# Reading a minibinder interface on ribonuclease H

An arginine on a loop of bacterial ribonuclease H marks this binding site, which also includes two tryptophans, a leucine and several asparagines. Facing it is a helical minibinder of 86 residues. All structures and outcomes described here come from computation, and none from experiment.

Target sequence: MSRQLTPEEVLESHFDGPEDGVFTDGSCEPNPGPGGWGWVWVERGQIKAEGHGREGNTTNNRMELRALIEAFQALPADRDLIVHSDSQLCVNTVNEWAAGWERRGWTRKGGPIKNLDLVKQLYALKKAKPRIQLHWIRAHEGLRWNEYADALAALSD

Starting binder: MSELEKFLIKFLEKYVKNNPGVKLDPKEALSDFKYEIFLFAHEAATSSDKSSAIKKFAVKFEKFIKEFAIKEPKLLNIIKEFLASQ

Predicted starting complex, target first:
Amino acid sequence: MSRQLTPEEVLESHFDGPEDGVFTDGSCEPNPGPGGWGWVWVERGQIKAEGHGREGNTTNNRMELRALIEAFQALPADRDLIVHSDSQLCVNTVNEWAAGWERRGWTRKGGPIKNLDLVKQLYALKKAKPRIQLHWIRAHEGLRWNEYADALAALSD
Amino acid sequence: MSELEKFLIKFLEKYVKNNPGVKLDPKEALSDFKYEIFLFAHEAATSSDKSSAIKKFAVKFEKFIKEFAIKEPKLLNIIKEFLASQ
């Protein structure tokens, strides 16, 4: 049975993947329920900064968005950086849909935009820091820094 | 998702061409439907109650189909295969 690894245990057991970038993750178990978020900024395999937090009554999607918001808030605006998320929903929201929703007053024909409060906040941060790009990365492929962000999101307060 | 995307845009374009009076922009309809698909995929992957997530998606999909009065067996099979792969 696999168990939740600590960030230190991830460093000791995972060695694959990009060694530059920002990696984020959110978790919520049960979902909905208590959750957490984590992010780590890495350059040449060395941690530059990291963050994590918990929230008592939330969802997985909200924690994925929170991880991105916290990372974007902490990162310098004057650096070319790539922020990674394993949430295709979050990445497509920012990169493909939010601009059109904003132009139409944050509406869509198919109904409400889920987690709109956080979506608006994240999109504003992305626009304020245009040198930071958001890229999708596949979850649970054993990639060191994605697994490290996952472990951060699981930390208790 | 690439295969579902390709099928849906071709289907929607053909539907609009063959149904005068339908007020539908195929690209916007596809974009809205893609959002619903990604929302479903995320909830299905992360929900503690996957059966409930699947039921919710099926209801939303039926509403989408009923709006366009469409019966297309190939569309249903492609969606079933997508859901099974999640």
């Amino acid at each position: 049975m696999s168990r939740q690894l600590t960030p230190e245990e991830v460093l000791e057991s995972h060695f694959d993947g990009p060694e530059d970038g920002v990696f984020t993750d959110g978790s919520c178990e049960p979902n909905p329920g208590p959750g957490g978020w984590g992010w780590v900024w890495v350059e040449r395999g060395q941690i530059k900064a990291e963050g994590h937090g918990r929230e008592g009554n939330t969802t997985n999607n909200r924690m994925e968005l929170r991880a991105l918001i916290e990372a974007f808030q902490a990162l310098p605006a004057d650096r070319d950086l790539i922020v990674h998320s394993d949430s295709q929903l979050c990445v497509n929201t920012v990169n493909e849909w939010a601009a059109g929703w904003e132009r139409r007053g944050w509406t869509r024909k198919g109904g409400p935009i889920k987690n709109l409060d956080l979506v608006k906040q994240l999109y504003a941060l992305k626009k304020a820091k245009p040198r930071i790009q958001l890229h999708w990365i596949r979850a649970h492929e054993g990639l060191r820094w994605n697994e490290y962000a996952d472990a951060l999101a699981a930390l208790s307060d | 998702m690439s295969e579902l995307e390709k099928f849906l845009i071709k289907f929607l374009e053909k539907y609009v061409k063959n149904n005068p009076g339908v007020k539908l922009d195929p690209k916007e309809a596809l974009s809205d439907f893609k959002y619903e698909i990604f929302l479903f995929a995320h909830e299905a992957a992360t929900s503690s109650d996957k059966s409930s997530a699947i039921k919710k998606f099926a209801v939303k999909f039926e509403k989408f189909i009923k709006e366009f009065a469409i019966k297309e067996p190939k569309l249903l099979n492609i969606i079933k295969e997508f859901l099974a792969s999640q």

The binder lays its second helix across the site. Its Asp32 and Glu36 form salt bridges with target Arg108, its Tyr35, Phe38 and Leu39 occupy the largely hydrophobic middle, and its His42, Thr46 and loop residue Ser48 meet the asparagines. Each mutant is built from and compared with the template, the best design so far.

## The central helix and the loop after it

The predicted effect of E36D+L39K on binding is strongly detrimental. In the template, binder Glu36 pairs with target Arg108, and binder Leu39 rests against target Leu89 and Lys114. The mutant cannot be placed reliably on the target. Aspartate has a shorter reach, and the new lysine could repel Lys114, so either change may be responsible.

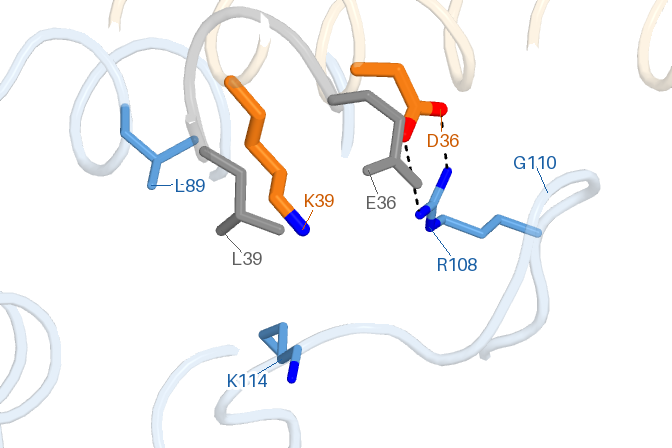
E36D+L39K is shown near target Leu89, Arg108 and Lys114, with old side chains gray, new ones orange and target residues blue. These views use one predicted model apiece and draw its polar contacts as dashes; some don't hold up in repeat predictions, and the text doesn't count them.

Engineered into the template, F38L+S48Y loosens predicted binding. Binder Leu38 keeps the phenylalanine's contacts with target Gln88 and Trp97 and adds Leu89. Binder Ser48 hydrogen-bonds to the backbone of target Asn31, whereas Tyr48 only grazes target Pro30 and Asn31. Binder Lys34 gains contact with Trp97, but binder His42 stops packing against target Asn60 and Leu89. The lost loop hydrogen bonds are one plausible cause.

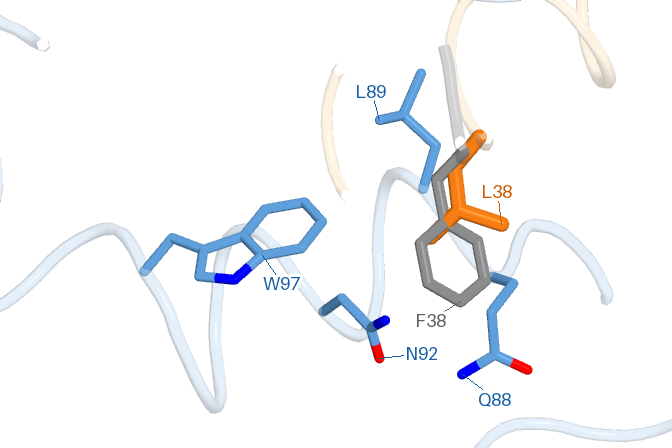
F38L is shown beside target Gln88, Leu89, Asn92 and Trp97.

Here S47A+I65K is examined, and predicted binding is enhanced. Binder loop position 47 brushes target Asn31 before and after, while position 65, in helix 3, has no lasting target contact. Elsewhere, binder Lys60 gains a hydrogen bond to the backbone of target Gly110, though it also nears the like-charged Arg108, and binder His42 loses its packing against target Asn60. The benefit may be indirect, and neither change can be credited alone. This mutant becomes the template.

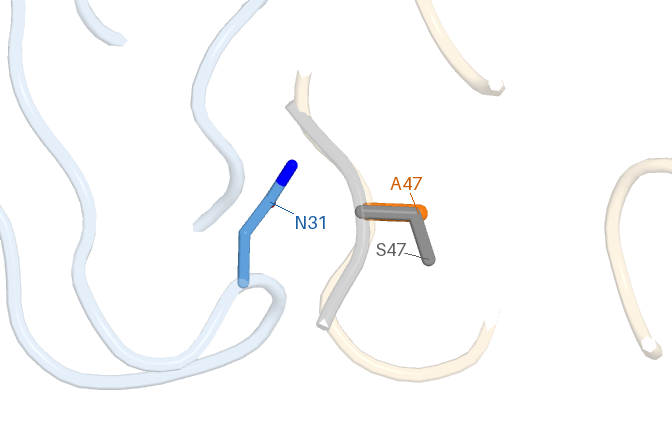
S47A is shown next to target Asn31.

## Around the tryptophans and the basic loop

Variant Y35E+E36Y shows a large loss in computed affinity. In the template, binder Tyr35 nestles among target Leu89, Trp97, Trp101 and Arg108 and hydrogen-bonds to the backbone of Lys114. The changes remove both this ring and the charge that binder Glu36 offers Arg108. No dependable bound arrangement emerges, and either loss could contribute.

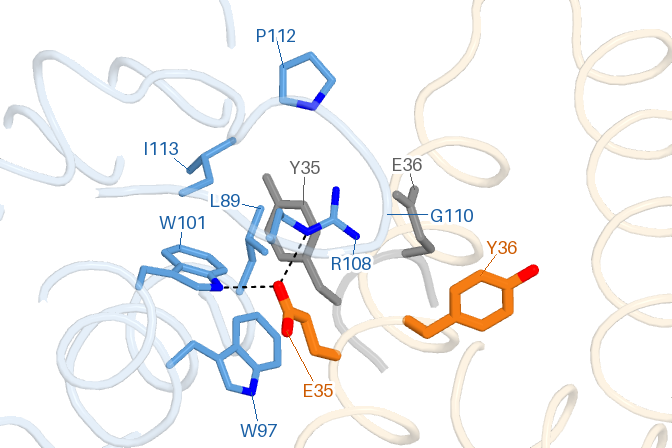
Y35E+E36Y is shown among target Leu89, Trp97, Trp101 and Arg108.

Carrying K34A+E67R, the modelled complex appears less stable than the template's. Binder position 34, in helix 2, only skims target Trp97 with either side chain. In helix 3, binder Arg67 packs against target Lys109, which the glutamate hardly reaches. Hydrogen bonds form from binder Asp32 to target Arg108 and from binder His42 to target Asn61, but binder Lys60 loses its bond to target Gly110. That loss, or the positive charge beside Lys109, may outweigh the gains.

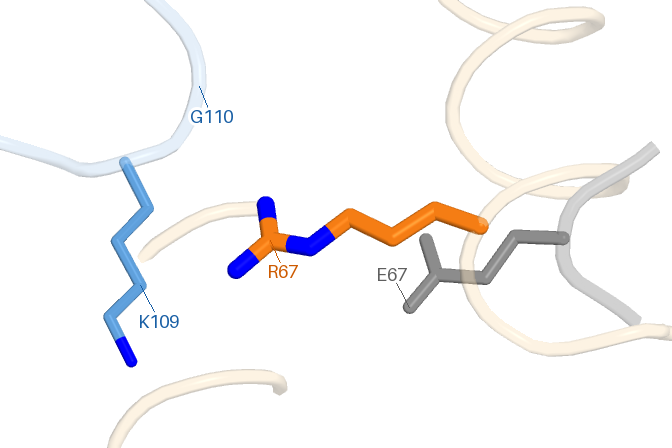
E67R is shown with target Lys109 and Gly110.

The effect of Y35F+D49I on modelled binding is severely detrimental. Phenylalanine retains the ring of binder Tyr35 but lacks the hydroxyl, the likely partner of the target Lys114 backbone. Binder Asp49, in a loop, has no persistent target contact in the template, and the mutant has no convincing placement. Suspicion falls on the hydroxyl, although the loop change cannot be excluded.

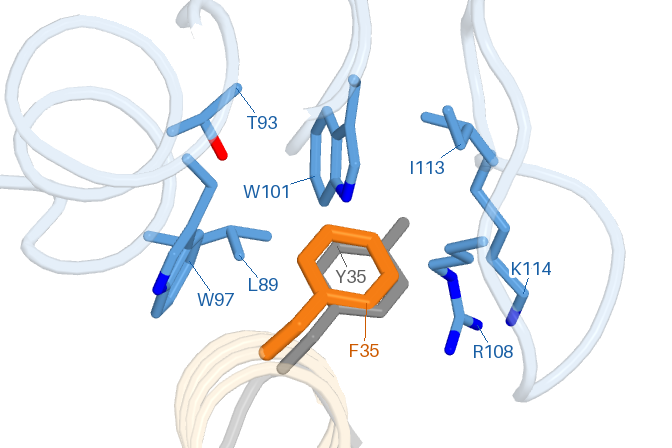
Y35F is shown with target Leu89, Trp97, Trp101, Arg108 and Lys114.

Introduced into the template, E5I+L39D is predicted to loosen binding. Binder Asp39 keeps the leucine's contact with target Lys114 and adds a salt bridge to it, while position 5, in helix 1, stays off the interface. Binder His42 gains a hydrogen bond to the backbone of target Asn61, and binder Lys60 loses its bond to target Gly110. The salt bridge may not repay the cost of stripping water from aspartate, or E5I may carry the penalty.

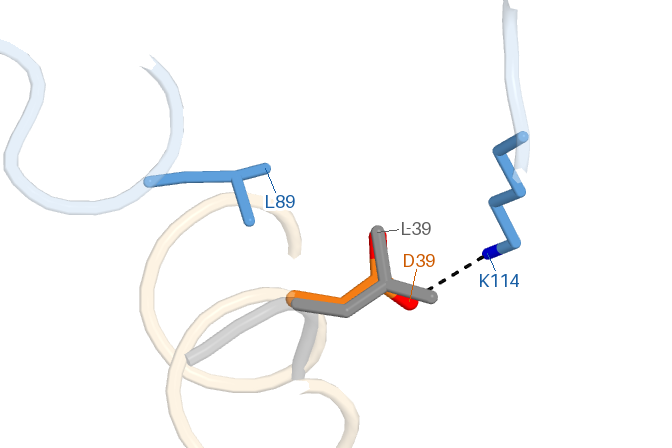
L39D is shown beside target Leu89 and Lys114.

## From the asparagine patch to the aromatic middle

Next comes H42L, which greatly diminishes predicted binding. Binder His42 hydrogen-bonds to target Asn60 and lies against Asn61 and Leu89. Leucine keeps only the Asn61 contact, and the bond from binder Lys60 to target Gly110 also disappears. This single change suggests that the position needs a side chain able both to pack and to hydrogen-bond.

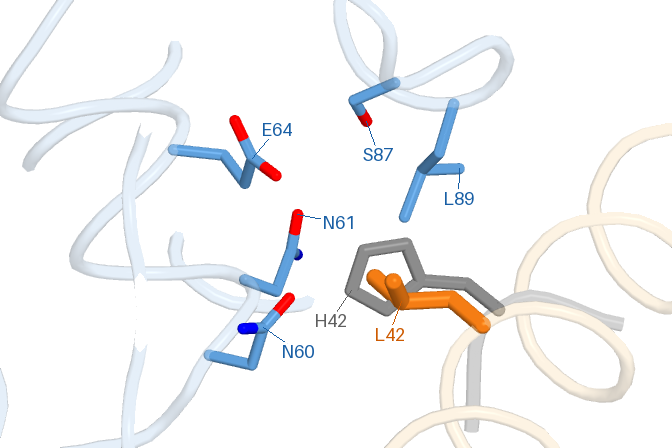
H42L is shown among target Asn60, Asn61, Glu64, Ser87 and Leu89.

Variant E5I+S85N gives a loss in predicted affinity. These binder positions, in helices 1 and 4, have no sustained contact with the target before or after, so the contacts do not explain the result.

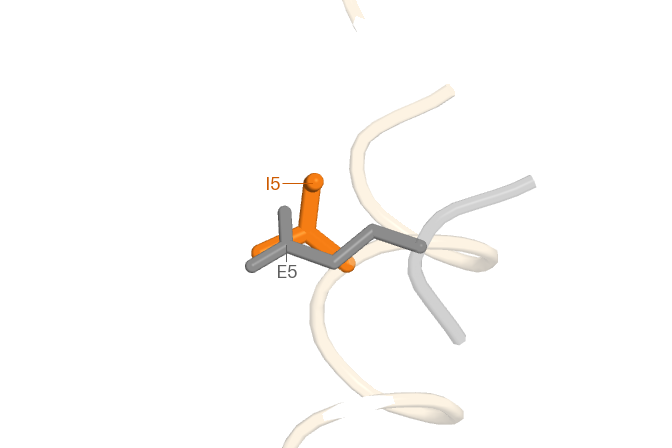
E5I is shown with no target residue near enough to draw.

With Y35D, the computed complex appears far less stable than the template's. Aspartate cannot reproduce the broad contact of binder Tyr35 with target Leu89, Trp97, Trp101 and Arg108, and is probably too short to reach the Lys114 backbone. The mutant finds no trustworthy position on the target, and here position 35 alone is responsible.

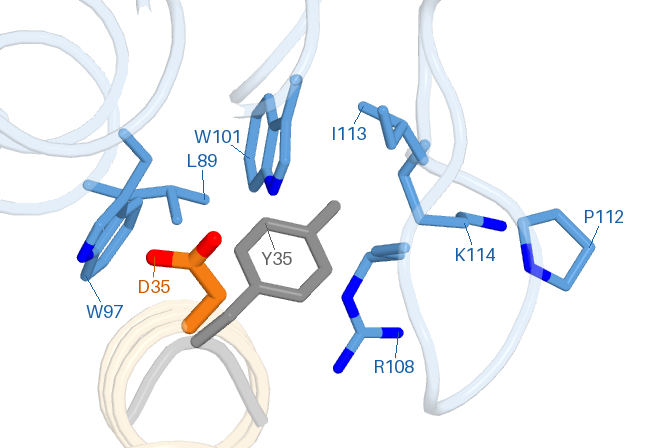
Y35D is laid onto the template's pose, near target Leu89, Trp97, Trp101, Arg108 and Lys114.

The computed effect of T46N on binding is detrimental. Binder Asn46, late in helix 2, keeps the backbone hydrogen bond to target Asn31 and the packing against Asn60, but loses threonine's side-chain bond to Asn31. Binder His42 gains packing with target Asn60 and a hydrogen bond to Glu64, while binder Lys60 lets go of target Gly110. Polarity alone seems insufficient, and the placement of threonine's hydroxyl probably matters.

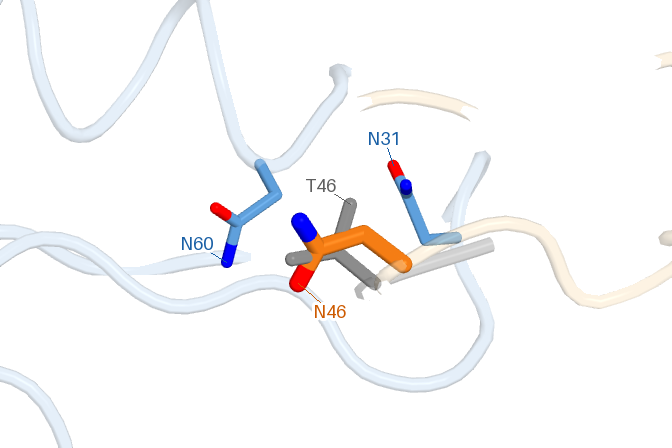
T46N is shown with target Asn31 and Asn60.

Built into the template, F38H+F40R weakens modelled binding. Binder His38 still meets target Gln88 and Trp97 but loses the contact that Phe38 makes with Asn92 in this template. Position 40, on the same helix, engages the target in neither form. Binder His42 gains a hydrogen bond to target Glu64, and binder Lys60 moves away from target Arg108. A more polar ring may suit Trp97 less well, though F40R could also contribute.

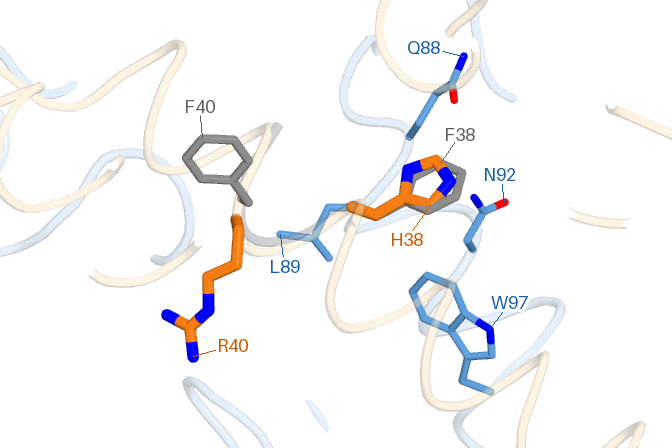
F38H+F40R is shown with target Gln88, Leu89, Asn92 and Trp97.

When T46G is examined, predicted binding is diminished. Binder Gly46 barely reaches target Asn31, losing threonine's hydrogen bonds there and its packing against Asn60. Binder His42 and Ser48 also lose hydrogen bonds, to Asn60 and Asn31 respectively, although binder Gln86 gains contact with target Gln88. Threonine may therefore help hold its neighbours in place.

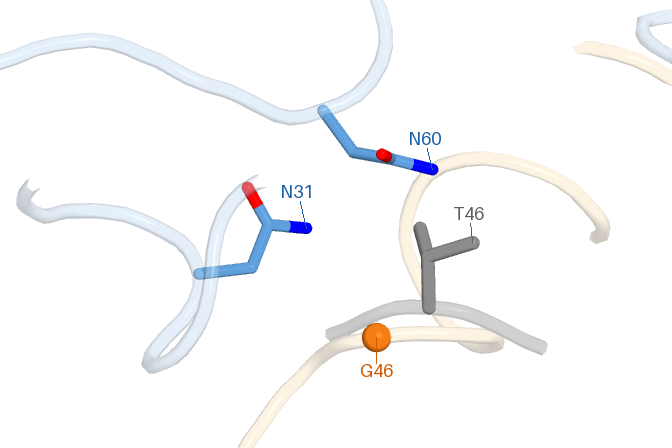
T46G is shown beside target Asn31 and Asn60.

## The outer helix and the arginine edge

Variant E13K brings a gain in predicted affinity. Binder position 13, in helix 1, makes no stable target contact as either residue. Reversing its charge might alter the binder's fold or long-range electrostatics, but the contacts offer no explanation. This mutant becomes the template.

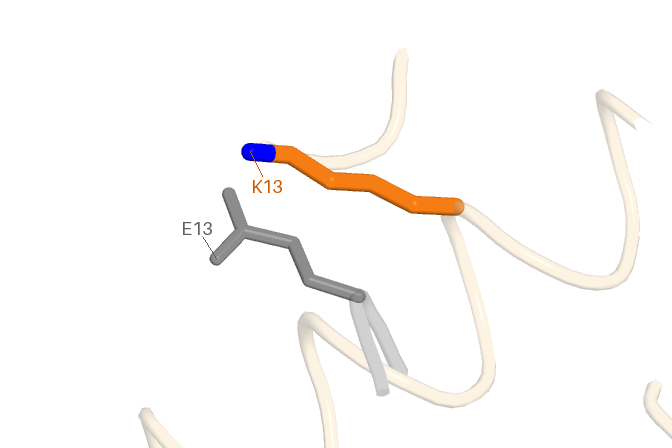
E13K is shown with the old binder laid onto the new pose and no target residue near enough to draw.

Carrying D32F+Y35K, the modelled complex appears much less stable than the template's. In the template, binder Asp32 forms a salt bridge with target Arg108 and a hydrogen bond to the Gly110 backbone. A phenylalanine side chain can make neither, while lysine replaces the binder's Tyr35 ring with a positive charge near Arg108. No credible bound geometry results, and the two effects cannot be separated.

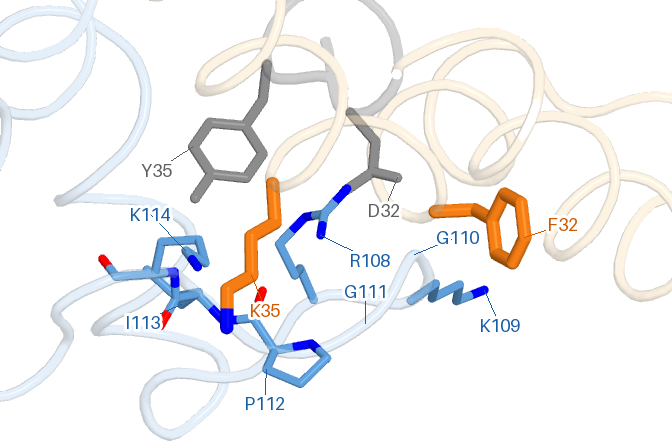
D32F+Y35K is laid onto the template's pose, beside the target loop from Arg108 to Lys114.

## The whole interface

The best design carries E13K+S47A+I65K. It is predicted to bind far better than the starting binder, with a confidently modelled interface.

Final binder: MSELEKFLIKFLKKYVKNNPGVKLDPKEALSDFKYEIFLFAHEAATASDKSSAIKKFAVKFEKFKKEFAIKEPKLLNIIKEFLASQ

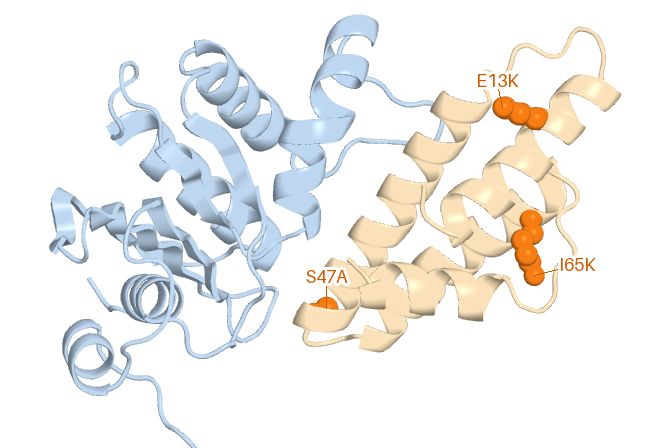
The final complex is shown with the target pale blue, the binder pale orange and the side chains changed by E13K+S47A+I65K as orange spheres.

The predictions favor preserving the contact face of binder helix 2. Single changes give the clearest support to Tyr35, an aromatic hydrogen-bonding residue against the target's tryptophans; His42, a polar ring beside target Asn60; and Thr46, a compact hydroxyl-bearing residue at target Asn31. Paired changes suggest, less firmly, keeping binder Asp32 and Glu36 opposite target Arg108, hydrophobic Phe38 and Leu39 in the middle, and a small Ser48 in the binder's loop.

They disfavor charge at binder positions 35 and 39, a purely hydrophobic residue at 42, and loss of the hydroxyl at 46. A new contact is no guarantee of improvement: the predicted gains come from changes at the rim or away from the interface, with the central side chains left in place.